Substitutions in a minibinder against a bacterial methylated-DNA--protein-cysteine methyltransferase

Target methyltransferase sequence: MMKYRYEIKTPLGIITLVEMSHKISHIYYGIKKDFLKIMIQKTPLLELTEIQILEYFEGTRKSFSLPLLLEGTIFQKKVWQALQTIPYGETKSYGQIAKEIGCDKAVRAVGGANHNNPIAIVVPCHRVIGANGKLTGYNGGLEKKEFLLKLEKAL

Starting sequence of the 92-residue binder: MTLEEYFKHVKGEIFSPLNKEAQKFFEELDKEIKKLKPRLKLLQGFVRRNKETGLYNVAILLYDSETKEKIALLADLEPSATIEEFAEKLLQ

In silico complex, binder last:
């Protein structure tokens, strides 16, 4: 299996991009020990991904067009698929997501799946907030979630 | 028309289809790719003017309607290269 990683500098610090089998498999903040053995190489796909992410931070890109590799449980994939329907600058509550995937009593589990999103920013887990408008459950910290929502003018 | 001619009056180093001045290049590239392989569609890309090498780094993302796959491709091109030459080389 071909695996490559590449680190980019953003207004939120270092973001690491991971490609597996010609698809983006991970986007995460900082450096993670589990991925240190993956070869550092700026492939065509990682370069395209870098550009889209930087355009997003500049405010000129509002949607992404990238081949994604999302691996997880059936439930996680349902949540992540629902996240991808949330438009730039909009939010949904965890309850709304749970209802959309047919599991309206599974709000806590949706929060868990949202937190375990492997592809930050591109799969927009930051656009899911509490029903009272409070920011909860963001991998990378609530400061980053708030930054992204303000960038999108969703707060 | 050459890469240099498309971008000689455009400021900056990196150009994507979101850049209005670069849109014509990407529209014409998509048309040329479709002439060679109609099942392919240009989804996006960028052109980087590399000051260190004097070359243009061109990356594109293609959609193949038959396989339903997205394909990322990259080439380093001379300023004198044309869209037709790029598309032919890219798709061989």
């Amino acid at each position: 299996m071909m695996k490559y990683r590449y680190e980019i500098k953003t207004p939120l610090g270092i973001i690491t991009l991971v490609e597996m089998s010609h698809k983006i498999s991970h986007i995460y903040y900082g450096i993670k020990k589990d991925f240190l053995k993956i070869m550092i190489q700026k492939t065509p796909l990682l370069e395209l991904t870098e550009i889209q992410i930087l355009e997003y931070f500049e405010g000129t890109r509002k949607s992404f067009s990238l081949p994604l590799l999302l691996e997880g449980t059936i439930f996680q994939k349902k949540v992540w698929q629902a996240l991808q329907t949330i438009p730039y600058g909009e939010t949904k509550s965890y309850g709304q997501i749970a209802k959309e995937i047919g599991c309206d009593k599974a709000v806590r589990a949706v929060g868990g799946a949202n937190h375990n999103n492997p592809i930050a920013i591109v799969v927009p887990c930051h656009r899911v907030i509490g029903a009272n408008g409070k920011l909860t459950g963001y991998n990378g910290g609530l400061e980053k979630k708030e930054f992204l929502l303000k960038l999108e003018k969703a707060l | 028309m050459t890469l240099e001619e498309y971008f000689k009056h455009v400021k900056g180093e990196i150009f994507s289809p979101l850049n209005k001045e670069a849109q014509k290049f990407f529209e014409e590239l998509d048309k040329e790719i479709k002439k060679l392989k109609p099942r392919l569609k240009l989804l996006q890309g960028f052109v980087r003017r590399n000051k260190e090498t004097g070359l243009y780094n061109v990356a594109i993302l293609l959609y193949d309607s038959e396989t339903k796959e997205k394909i990322a491709l990259l080439a380093d091109l001379e300023p004198s290269a044309t869209i037709e030459e790029f598309a032919e080389k890219l798709l061989q």

The site on the target centres on a helical stretch from Pro44 to Glu55, where nonpolar Leu45, Leu48 and Ile51 lie among polar residues such as Glu47 and Gln52. Loop residues Thr60, Arg61, Ser65, Leu66 and Pro67 and the strand residue Lys23 also contribute. All structures and binding effects described here are computed rather than measured.

Step 1. Phe46Lys replaces an aromatic ring on the binder's first strand with a flexible, positive side chain. The starting design cannot be placed reliably on the target, so its contacts are unknown. The variant is predicted to bind more loosely than the start, which remains the running best. Its own placement is also uncertain.

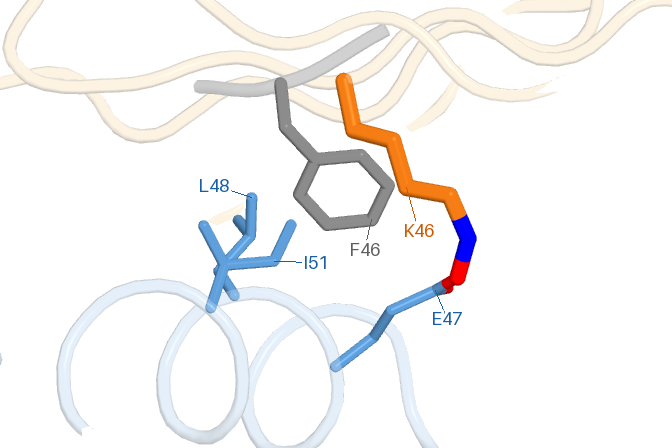
Phe46Lys beside target Glu47, Leu48 and Ile51, with the old side chain in gray, the new one in orange and target residues in blue. Throughout, dashed lines are the polar contacts of just the one model drawn; the text follows the consensus of the predictions, so the two can differ.

Step 2. Phe46Val puts a small, branched side chain at the same position. Predicted binding is essentially unaltered, and Phe46 stays. The pose is still unresolved, but the contrast with lysine suggests that nonpolar character matters more here than the ring.

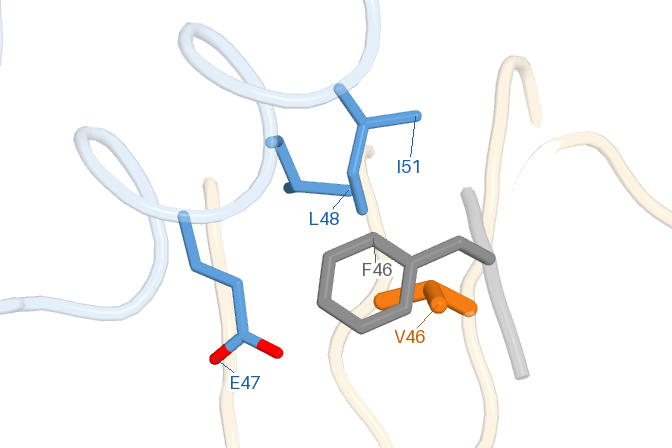
Phe46Val beside target Glu47, Leu48 and Ile51.

Step 3. Ile60Phe enlarges a nonpolar residue on the binder's second strand. According to the prediction, this variant binds worse than the running best, and it is dropped. The ring may be too bulky, although there are no dependable contacts to confirm this.

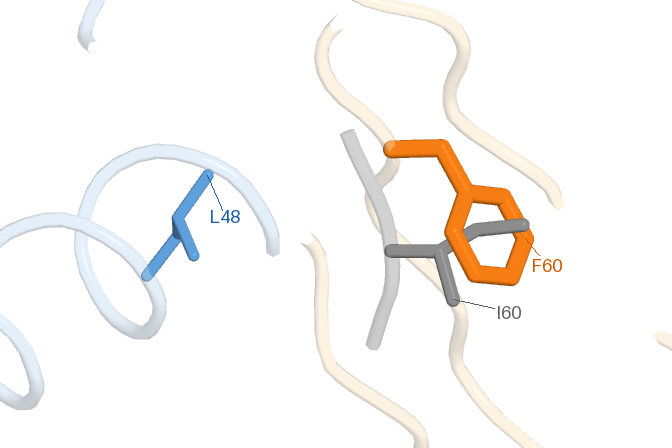
Ile60Phe near target Leu48.

Step 4. The next change, Ile60Arg, introduces a long, charged side chain there. The modelled hold on the target is looser, so Ile60 stays. No reliable pose emerges, but both replacements so far are larger than isoleucine, suggesting limited room.

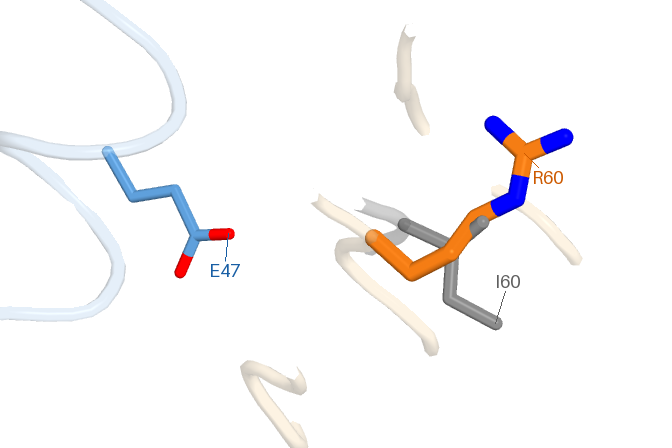
Ile60Arg with target Glu47, the old binder superimposed on the new pose.

Step 5. Phe46Tyr adds a hydroxyl to the first-strand ring. One would expect this variant to bind more weakly than the running best, and it is not kept. Its contacts are uncertain, but together with lysine and valine it suggests that position 46 disfavors polar groups.

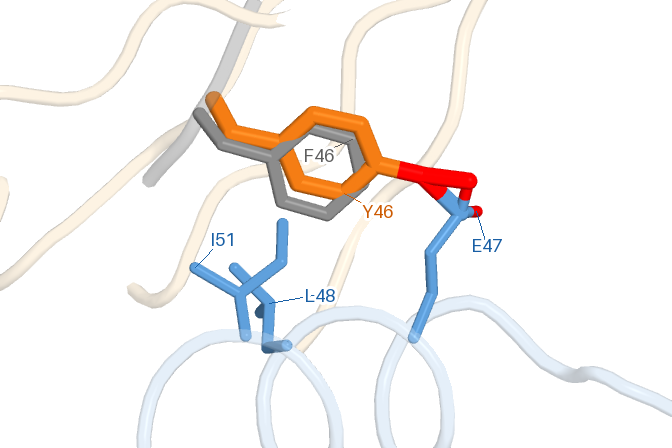
Phe46Tyr beside target Glu47, Leu48 and Ile51.

Step 6. Leu61Ala trims a second-strand side chain to a methyl group. Should it be adopted, the target is predicted to be held more weakly, so Leu61 stays. Lost nonpolar surface is a plausible cause, though the pose is too uncertain to tell.

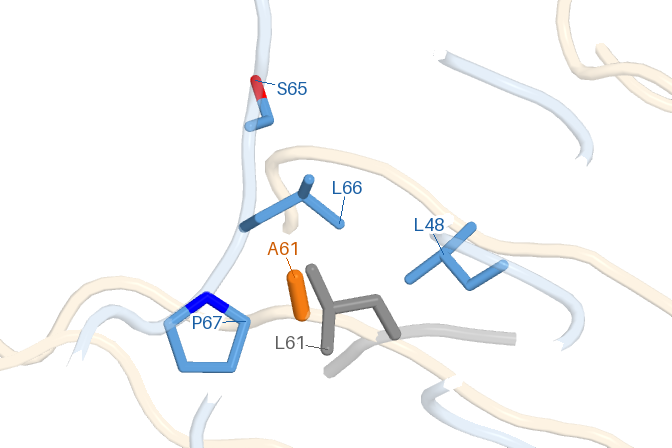
Leu61Ala with target Leu48, Ser65, Leu66 and Pro67.

Step 7. Leu61Ile preserves the size of that residue but moves its branch next to the backbone. Predicted binding is looser than for the running best, and the variant is set aside. No trustworthy contacts explain this, but shape may matter as well as hydrophobicity.

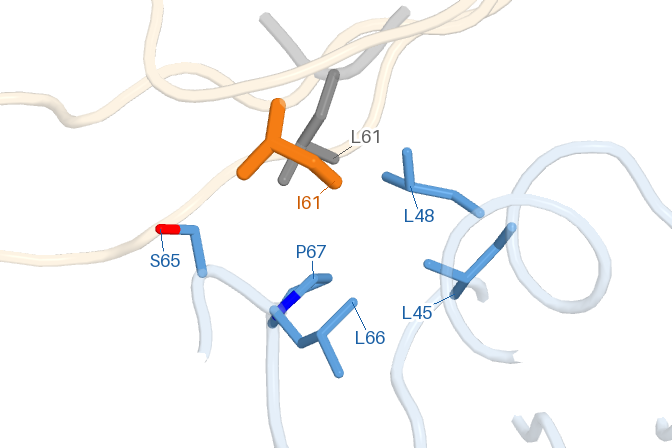
Leu61Ile with target Leu45, Leu48, Ser65, Leu66 and Pro67.

Step 8. Asn57Arg exchanges a short, neutral second-strand residue, whose partners are unknown, for a long, positive one. Following this substitution, computed binding is greatly enhanced, and the variant becomes the running best. The binder now takes a well-defined position, with its Arg57 forming a salt bridge to target Glu47. This charge pair probably anchors the strand against the target helix.

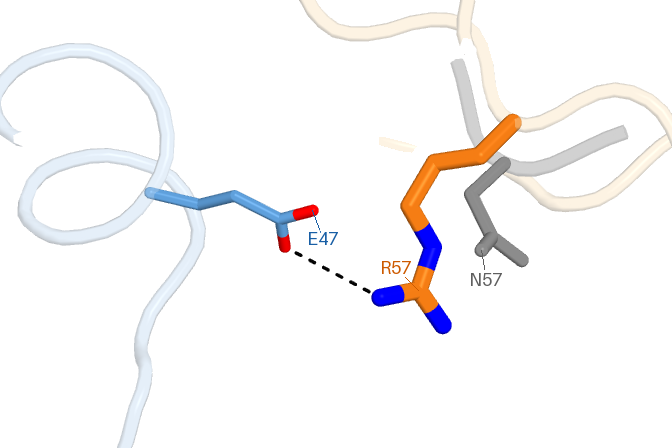
Asn57Arg beside target Glu47.

Step 9. Leu61His puts a polar ring in place of the leucine that now rests against target Ser65 and Pro67. According to the prediction, the variant binds far worse than the running best, and it is discarded. The binder no longer has a dependable pose. With the alanine and isoleucine results, this suggests that the target loop suits leucine's particular shape and nonpolar surface.

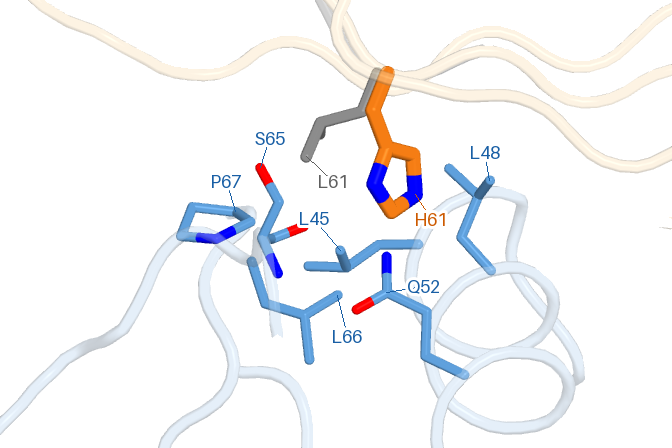
Leu61His, superimposed on the earlier design's pose, with target Leu45, Leu48, Gln52, Ser65, Leu66 and Pro67.

Step 10. Leu74Val shortens a third-strand binder residue that lies against target Pro44. The modelled hold loosens, and Leu74 is retained. Valine still meets Pro44, so the contacts alone do not explain the loss, though its shorter reach may give a poorer fit.

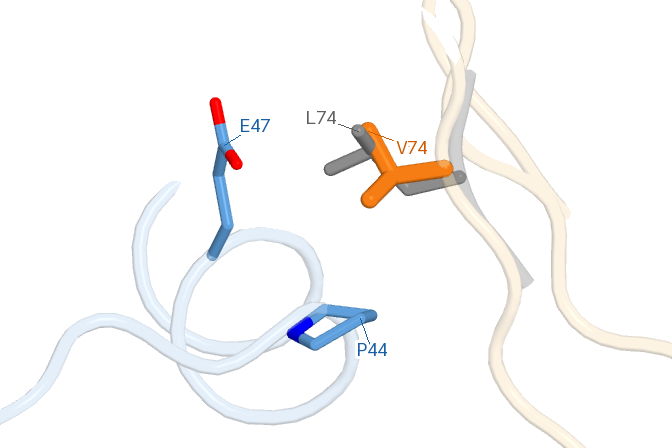
Leu74Val near target Pro44 and Glu47.

Step 11. Leu43Gln introduces an amide on the first strand, where leucine only grazes target Ser65. One would expect the variant to bind about as tightly as the running best, and it is not carried forward. Glutamine likewise grazes Ser65, while binder Lys70 loses its hydrogen bond to the backbone of target Leu66. Position 43 appears peripheral to the interface.

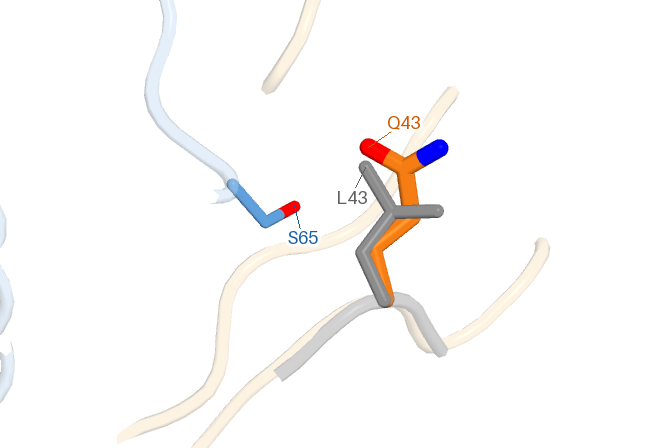
Leu43Gln near target Ser65.

Step 12. Ile60Val removes one carbon from a side chain in light contact with target Leu48. With this substitution, the target is predicted to be held more tightly, and Val60 joins Arg57 in the running best. The light contact persists and does not account for the gain. Since the larger phenylalanine and arginine fare worse than isoleucine in the starting design, a compact residue may let the strand settle better.

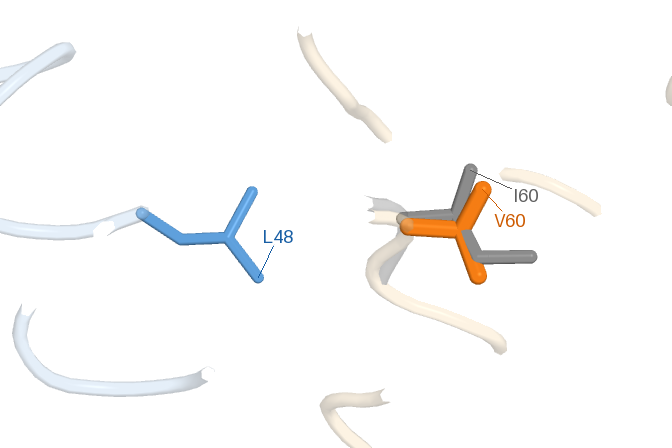
Ile60Val near target Leu48.

Step 13. Lys70Leu replaces a third-strand lysine that hydrogen-bonds to the backbone of target Leu66 and leans on Pro67. The variant is predicted to bind more loosely than the running best, so Lys70 stays. Leucine packs against both target residues, but its side chain cannot donate a hydrogen bond. Elsewhere, binder Leu61 loses contact with target Pro67, and binder Gln44 gains a hydrogen bond to target Arg61. The losses apparently outweigh the gains.

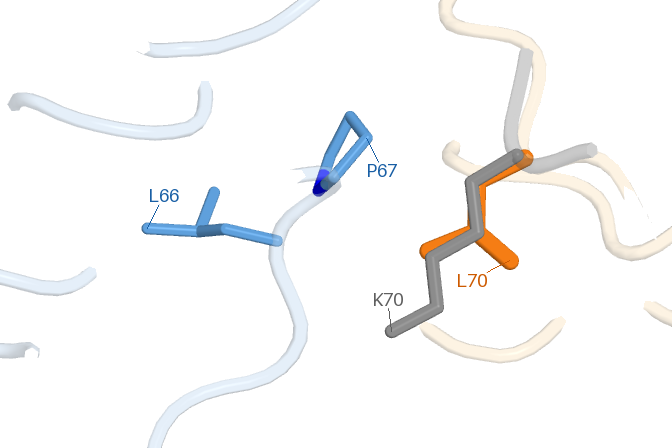
Lys70Leu beside target Leu66 and Pro67.

Step 14. Gln44Asp places a shorter, negative side chain on the first strand, where glutamine in the running best only brushes target Gln52, Arg61 and Ser65. Predicted binding is greatly enhanced, making this the running best. Asp44 forms a salt bridge with Arg61 and hydrogen bonds with Gln52 and Ser65, while binder Lys70 gains a hydrogen bond to the Ser65 backbone. The carboxylate probably suits this cluster of donors and positive charge, engaging the target's helix and loop together.

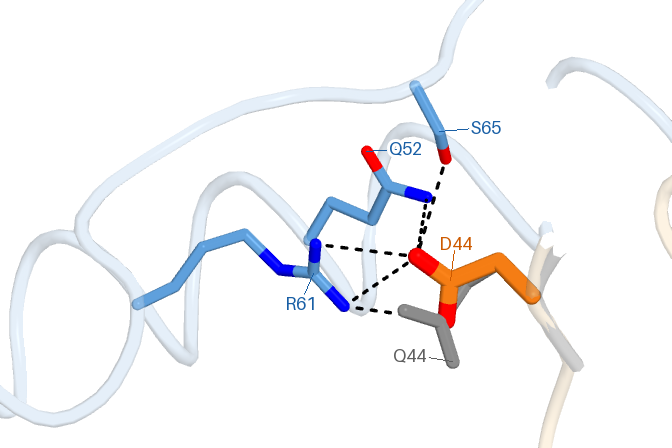
Gln44Asp with target Gln52, Arg61 and Ser65.

Step 15. Asp44Ala removes the carboxylate that engages target Gln52, Arg61 and Ser65. According to the prediction, the variant binds worse than the running best, and Asp44 is kept. Alanine makes only glancing contact with Gln52 and Ser65, the salt bridge disappears, and binder Lys70 loses its bond to the Ser65 backbone. This suggests that aspartate's advantage comes from its polar interactions rather than from smaller size alone.

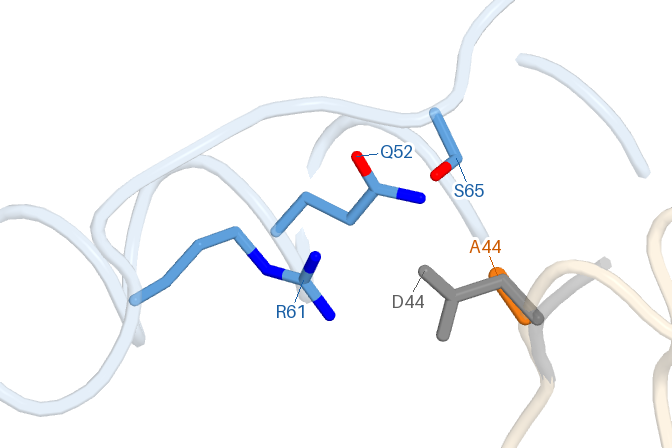
Asp44Ala with target Gln52, Arg61 and Ser65.

The overall best design carries Gln44Asp, Asn57Arg and Ile60Val. Its interface is modelled with confidence, and it is predicted to bind far better than the start.

Final sequence: MTLEEYFKHVKGEIFSPLNKEAQKFFEELDKEIKKLKPRLKLLDGFVRRNKETGLYRVAVLLYDSETKEKIALLADLEPSATIEEFAEKLLQ

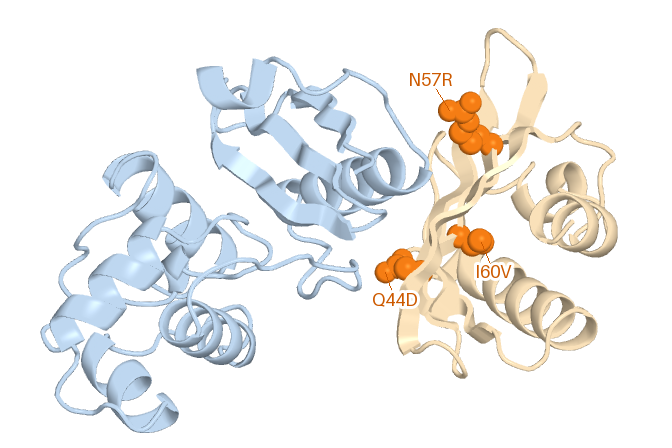
The final complex, with the target in pale blue, the binder in pale orange and the side chains that differ from the start as orange spheres.

The predictions favor a binder that combines complementary charges with nonpolar packing. The largest gains come from arginine at binder position 57, facing target Glu47, and aspartate at 44, facing target Gln52, Arg61 and Ser65. Also favored are leucine at 61 and lysine at 70 against the target loop, leucine at 74 against target Pro44, and a compact valine at 60. Binder Phe46 covers target Glu47, Leu48 and Ile51, though valine serves about as well in the starting design.

Other modelled contacts remain untested by substitution. Binder Arg48 and Glu69 form salt bridges with target Glu47 and Lys23, respectively, binder Ser16 hydrogen-bonds to target Glu55, and binder Ile14, Leu18, Ala59 and Ala72 add packing.

On the binder, the predictions disfavor polar groups at 46, large side chains at 60, smaller, differently branched or polar residues at 61, a shorter side chain at 74, and removal of the charged groups at 44 and 70.